The binder covers a broad, largely hydrophobic surface of a GyrI-like domain-containing protein from Cognatishimia, where a few strands are flanked by helices and loops carrying scattered charges.

Target sequence: MDIEEKTFDAQDYIYVSGEAPMTDPAEIAKAMGAAFGQAFEFLGTAGISAMSPPISVYTEMPGERMTFRCGFFVSAEDASKAEGGVAADQLPAGKALHALHVGPFTDMNQTHGAIWAHAKANGLASAMPVWEIYIDDPNETDEDQLRTEIYHLLG

Starting binder, a 64-residue minibinder with three helices: GAAKDFLIAMLDTARDIAIEFSDDPEEVKEEFKEIKKNLVEFLDENPDEVEEFFKNFMKSFRRR

In silico complex, binder last:
Amino acid sequence: MDIEEKTFDAQDYIYVSGEAPMTDPAEIAKAMGAAFGQAFEFLGTAGISAMSPPISVYTEMPGERMTFRCGFFVSAEDASKAEGGVAADQLPAGKALHALHVGPFTDMNQTHGAIWAHAKANGLASAMPVWEIYIDDPNETDEDQLRTEIYHLLG
Amino acid sequence: GAAKDFLIAMLDTARDIAIEFSDDPEEVKEEFKEIKKNLVEFLDENPDEVEEFFKNFMKSFRRR
């Protein structure tokens, strides 16, 4: 696994916010499914056909409630179509640490830990957002070959 | 399956962010142990909820 600093341009995305009490697993599962489903449904109703694979964006430290943004990178023009329960935001131009996680989703915590350890070892300031891009369809890809791109913004 | 694993991974990501930016990382670790145990038990006991999540998540991978 290679951890690299990458410079990127501003990136627009649409998303649905999900949140649930950390102590309520039924609400966590429900909120997350609803957020991805609603974001995807919006792409269809808005006629958006050029988008990334699905993404999650974590913009804040969790408190009593788990919060997350589920959606897709899109063009700036398509982001401007966001309405109703769908919002738009932008990752600002900047630097991030990147790793390609290959394997089961349950091993992603090891990759996140390695990225933070790399930042500390190199005097880099970790910040938020943290975001994940799910490249491969889990129904079509063996779990040991699933690719997930993981990014941590640098401050 | 992948659906259960993904939900667990999302909680683990939230935990790891909380640990990384917390003033008291050991307290966060202990709190999330119980939260994660409860999530895993819920998912194991509630396959319909896992399936519903997965249906909604899997829509996101439809080819464009």

Helix 1 of the binder runs across the target's strands, from Phe105 toward Trp116. Helix 2 touches the edge around target Met22 and Pro25, and helix 3 lies between target Phe40 and the loop bearing Pro138. All structures and changes in binding here are computed predictions, not measurements. Each variant is built on, and compared with, the best design so far, the incumbent.

S60F, in helix 3, leaves predicted binding unchanged. The serine touches target Pro54 and Phe72, and the ring extends this to Phe40, Met51, Ser52 and Pro53. There is evidently room for bulk, but filling it brings no clear return, and the starting design stays.

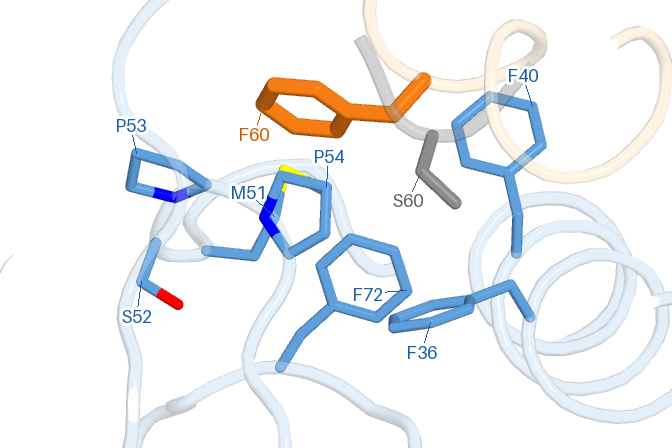
S60F beside target Phe40, Met51, Pro54 and Phe72, with the old side chain gray, the new one orange and the target's residues blue. Each close-up shows one of several predicted models, with close polar atoms joined by dashes; the description keeps to bonds found in a majority of the models.

F21Y and F42Y together make no real difference to predicted binding. At the end of helix 1, binder Tyr21 trades packing against target Ser126, Ala127 and Met128 for a hydrogen bond to the Ala127 backbone, perhaps an even exchange. In helix 2, Tyr42 sits on target Pro25 and Ala26 just as the phenylalanine does.

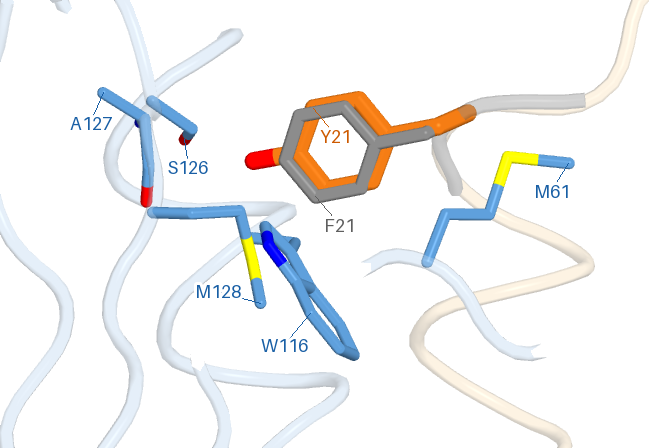
F21Y near target Ser126, Ala127 and Met128.

S22F, in the loop after helix 1, is predicted to impair binding. The serine only grazes target Met61, whereas the ring rests against it, so contacts do not explain the loss. The loop may simply need a small polar residue.

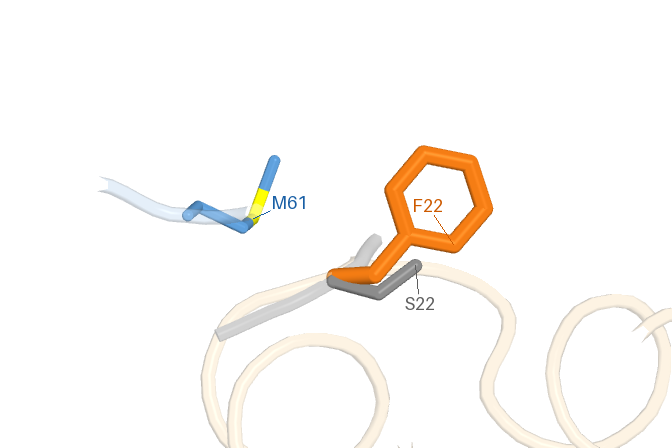
S22F next to target Met61.

With N56P and S60M, both in helix 3, predicted binding is about the same. Binder position 56 shifts from target Gly33 to Gly37, while the methionine adds Phe36 and Phe40 to the serine's partners. Binder Phe53 slips off target Met32 and Gly33, and such rearrangement may offset the extra packing.

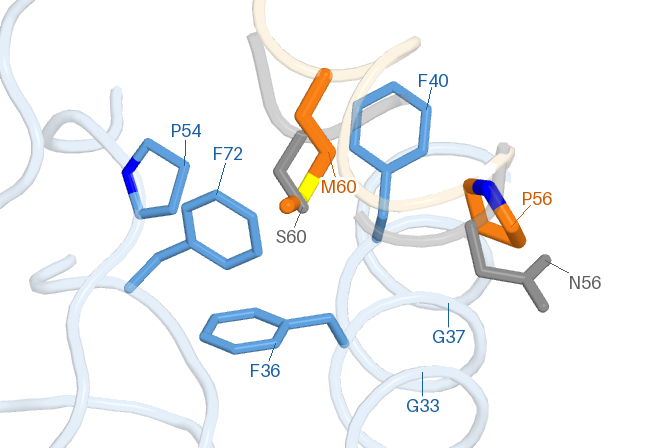
N56P and S60M with target Gly33, Phe36, Gly37 and Phe40.

F61Y, near the end of helix 3, has no appreciable effect on predicted binding. The ring stays against target Pro54 and the Asp136 to Pro138 stretch, gives up packing on Tyr134, and hydrogen-bonds to the backbone of Tyr134 and Asp136. Those bonds may only repay the cost of taking a hydroxyl out of water.

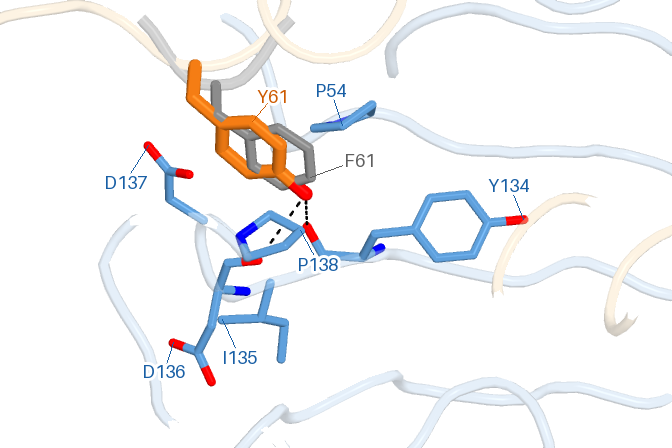
F61Y among target Pro54, Tyr134, Asp136 and Pro138.

F6V with F21D, at opposite ends of helix 1, makes the binder far less likely to bind, by the model. Binder Phe6 normally nestles among target Phe36, Phe105 and Tyr134, and Phe21 covers Ser126 to Met128. The variant cannot be placed reliably at all. Shrinking one hydrophobic anchor while charging another is a plausible cause, though their shares cannot be separated.

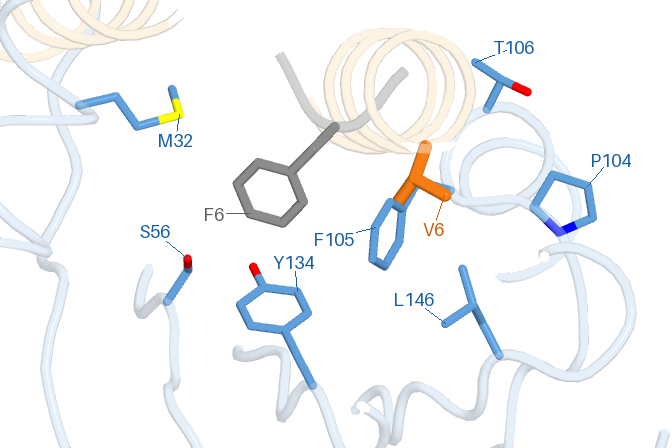
F6V, laid onto the incumbent's pose, near target Met32, Phe105 and Tyr134.

F21W holds predicted binding level. The indole keeps the phenylalanine's contacts with target Ser126 to Met128 and also reaches Trp116. This site seems to accept any of the three aromatics tried without preferring one.

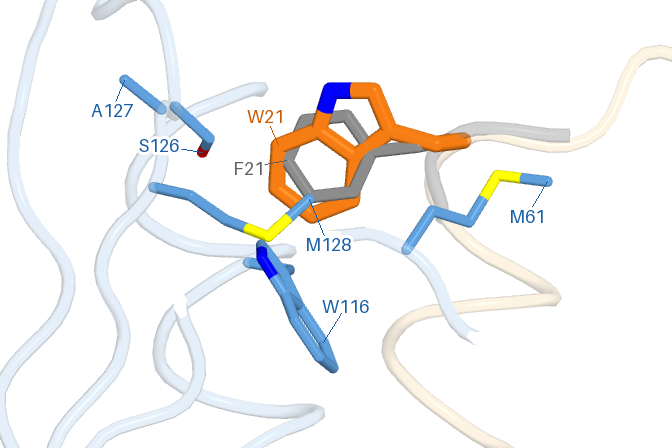
F21W with target Trp116, Ser126, Ala127 and Met128.

Predicted binding is also unchanged by A2Y and K59L. At the start of helix 1, the alanine hardly reaches the target, while the tyrosine meets its Pro138, Glu143 and Leu146 and hydrogen-bonds to the Thr141 backbone. In helix 3, leucine leans on target Phe40 as lysine does. These additions at the rim appear to count for little.

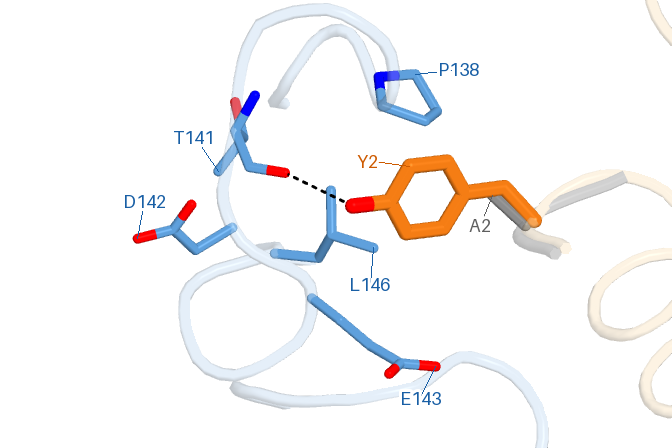
A2Y near target Pro138, Thr141, Glu143 and Leu146.

F6M neither improves nor impairs predicted binding. The methionine retains target Phe105 and Tyr134, and binder Met10 picks up the lost contact with Phe36. A long, flexible hydrophobe can apparently stand in for the ring.

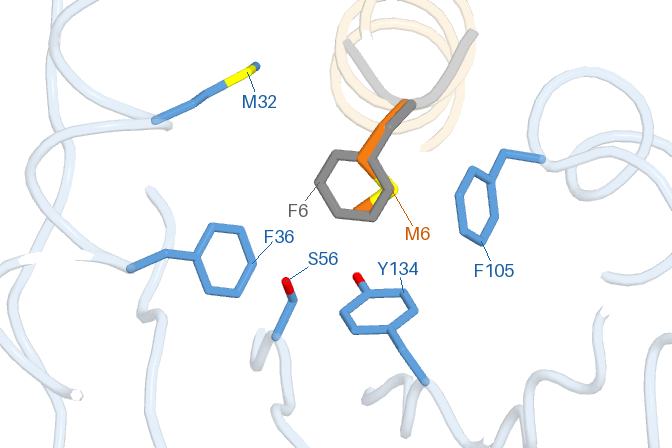
F6M among target Phe36, Phe105 and Tyr134.

The variant with K36H and L39F, both in helix 2, is predicted to bind more tightly. Binder position 36 has no lasting contact with the target before or after. At 39, leucine touches only target Pro25, whereas phenylalanine also reaches Ile28. That wider hydrophobic contact is the likelier explanation, but neither mutation is tested alone. Both are carried forward in the new incumbent.

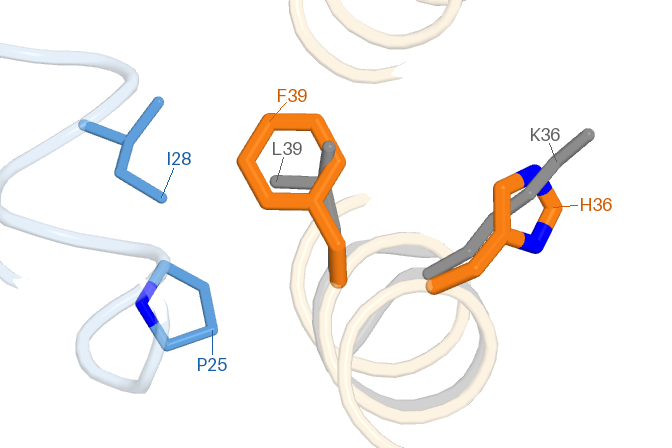
K36H and L39F, with target Pro25 and Ile28.

A18V and F21A, in helix 1, reduce predicted binding. Valine keeps the alanine's contact with target Pro62, but binder Ala21 gives up Ser126 to Met128 and touches only Met61. Binder Ile17 also loses target Val130 while gaining Met61 and Pro62. The missing ring is a reasonable suspect, although the bulkier, β-branched valine could contribute.

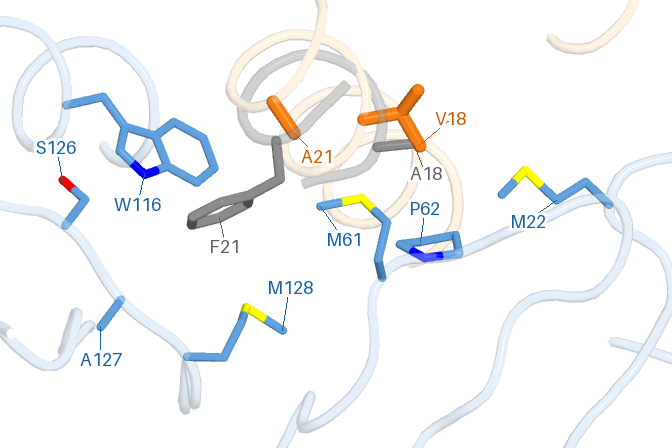
A18V and F21A near target Met61, Pro62 and Met128.

D48E, in helix 3, leaves predicted binding where it was. Neither acid makes a stable contact with the target, so an extra methylene has little to act on. A new hydrogen bond from binder Arg64 to the target's Ile135 backbone brings no evident benefit.

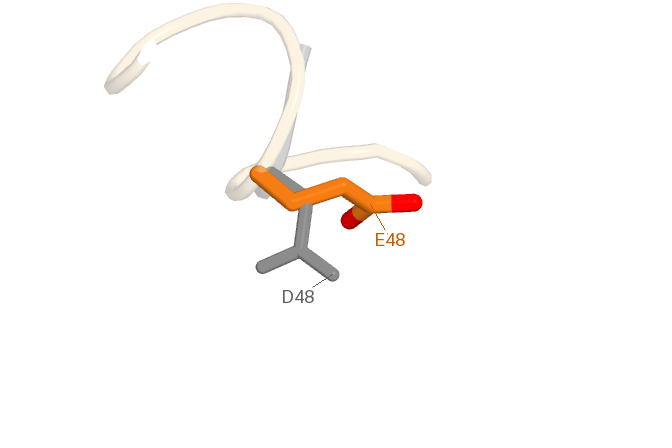
D48E, with no target residue close enough to be drawn.

For N56E, predicted binding is essentially unchanged. The glutamate lies against target Gly33, like the asparagine, but brings a negative charge near Glu41. Any repulsion seems mild, perhaps because water screens it.

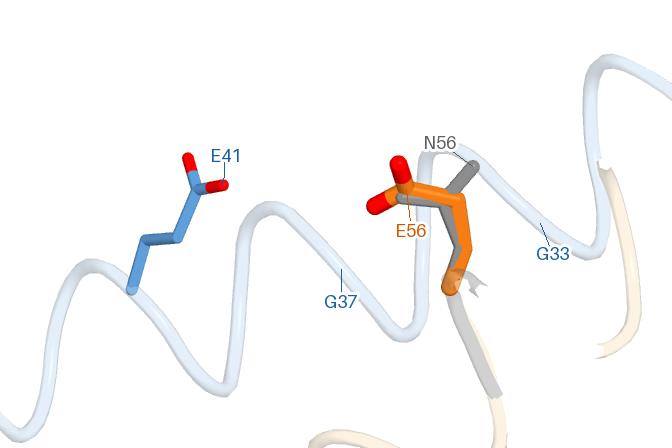
N56E near target Gly33, Gly37 and Glu41.

F54G, in helix 3, is predicted to improve binding. The ring had rested on target Pro138, and glycine has no persistent contact. Elsewhere, binder Ala2 now meets Pro138, Ile8 meets target Thr106 and Met10 meets Ser56, while binder Phe57 leaves target Tyr134. Removing bulk may let helix 1 seat better, enough to outweigh glycine's usual cost in a helix. The incumbent now carries F54G as well.

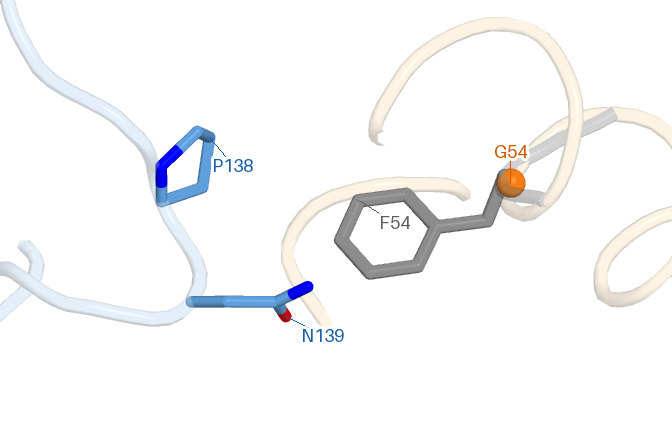
F54G beside target Pro138 and Asn139.

F61Y returns, paired with R64L, and predicted binding is unchanged. The tyrosine again bonds to the backbone of target Tyr134 and Asp136. At the binder's C-terminus, leucine adds target Leu43 to the arginine's contacts with Phe40 and Gly44, but a mobile chain end may gain little from such packing.

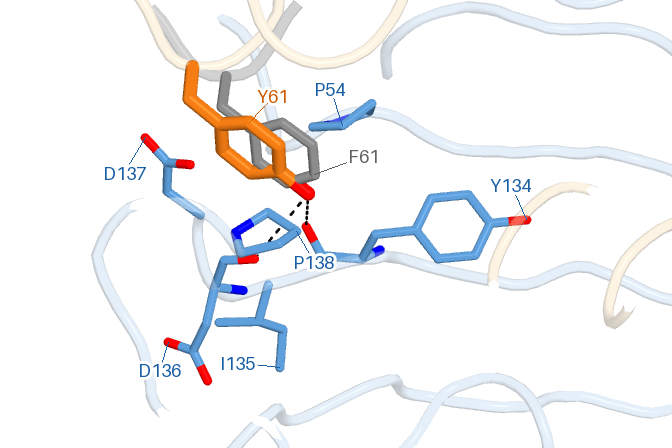
F61Y with target Pro54, Tyr134, Asp136 and Pro138.

F53H and N56H give much the same predicted binding as the incumbent. In helix 3, the more polar His53 leaves target Met32 and Gly33 for Ala29 and Lys30, and His56 adds target Phe36 to Gly33 and Gly37. Binder Phe39 now reaches target Met32, possibly compensating for the departed ring.

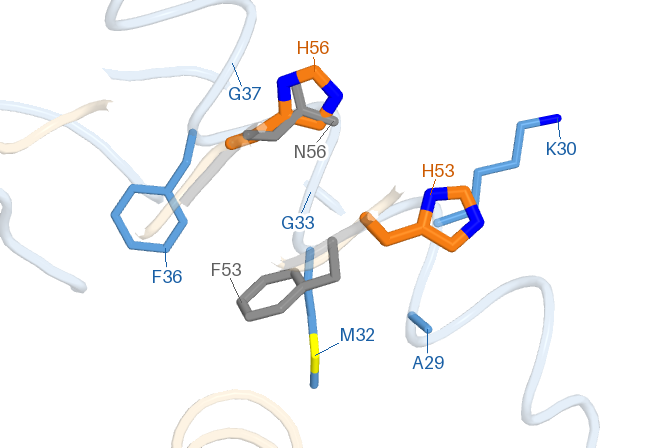
F53H and N56H along target Ala29, Met32, Gly33 and Phe36.

E20S with R64M produces no clear shift in predicted binding. In helix 1, serine loses the glutamate's salt bridge to target Lys120 but stays against Trp116 and hydrogen-bonds to it. The terminal methionine keeps target Phe40 and drops Gly44. The salt bridge looks replaceable, at least in this pairing.

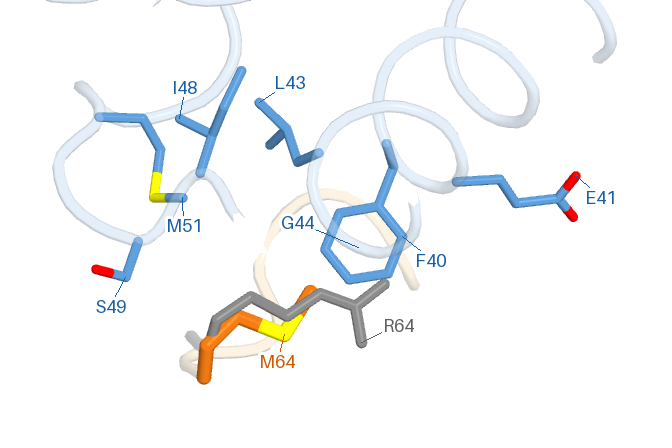
R64M near target Phe40, Leu43 and Gly44.

E20F on its own leaves predicted binding unchanged. The ring lies on target Trp116 and Ser126, with no salt bridge to Lys120. Acidic, small polar and aromatic residues all touch Trp116 from here, which may explain the tolerance.

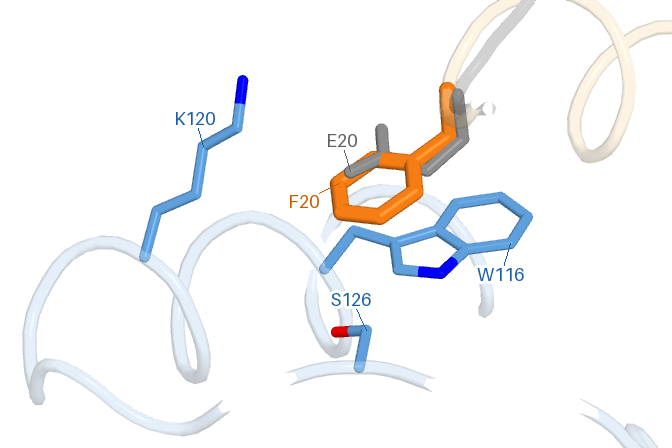
E20F with target Trp116, Lys120 and Ser126.

The best design overall carries K36H, L39F and F54G. It is predicted to bind much more tightly than the start, with a confidently modelled interface.

Final binder: GAAKDFLIAMLDTARDIAIEFSDDPEEVKEEFKEIHKNFVEFLDENPDEVEEFGKNFMKSFRRR

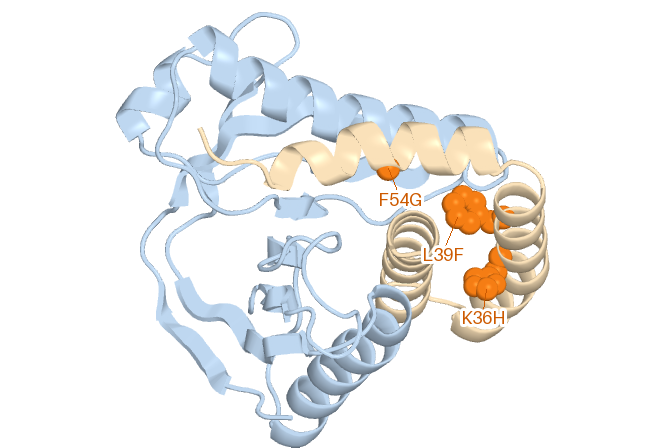
The final complex, with the target pale blue, the binder pale orange and the side chains that differ from the start as orange spheres.

For this target, the predictions favor a binder whose helix 1 is anchored hydrophobically at both ends. Binder position 6 suits phenylalanine or methionine against target Phe105 and Tyr134, and position 21 suits an aromatic near Ser126 to Met128. Between them, binder Met10 and Ile17 cover the strands and Thr13 hydrogen-bonds to target Glu132, though none of these three is varied.

On helix 2, the predictions favor phenylalanine at 39 against target Pro25 and Ile28, tested only alongside His36. On helix 3, they prefer glycine to phenylalanine at 54, while binder Phe57 contacts target Phe36 and Phe105, and either phenylalanine or tyrosine at 61 fits between target Pro54 and Pro138.

Binder positions 2, 20, 48, 53, 56, 59, 60 and 64 tolerate the changes tried, and extra contacts there bring no predicted gain. The things to avoid are a bulky ring at loop position 22 and the loss of the aromatic at 21, which accompanies reduced predicted binding in both pairings tried, most severely when aspartate there is combined with valine at 6.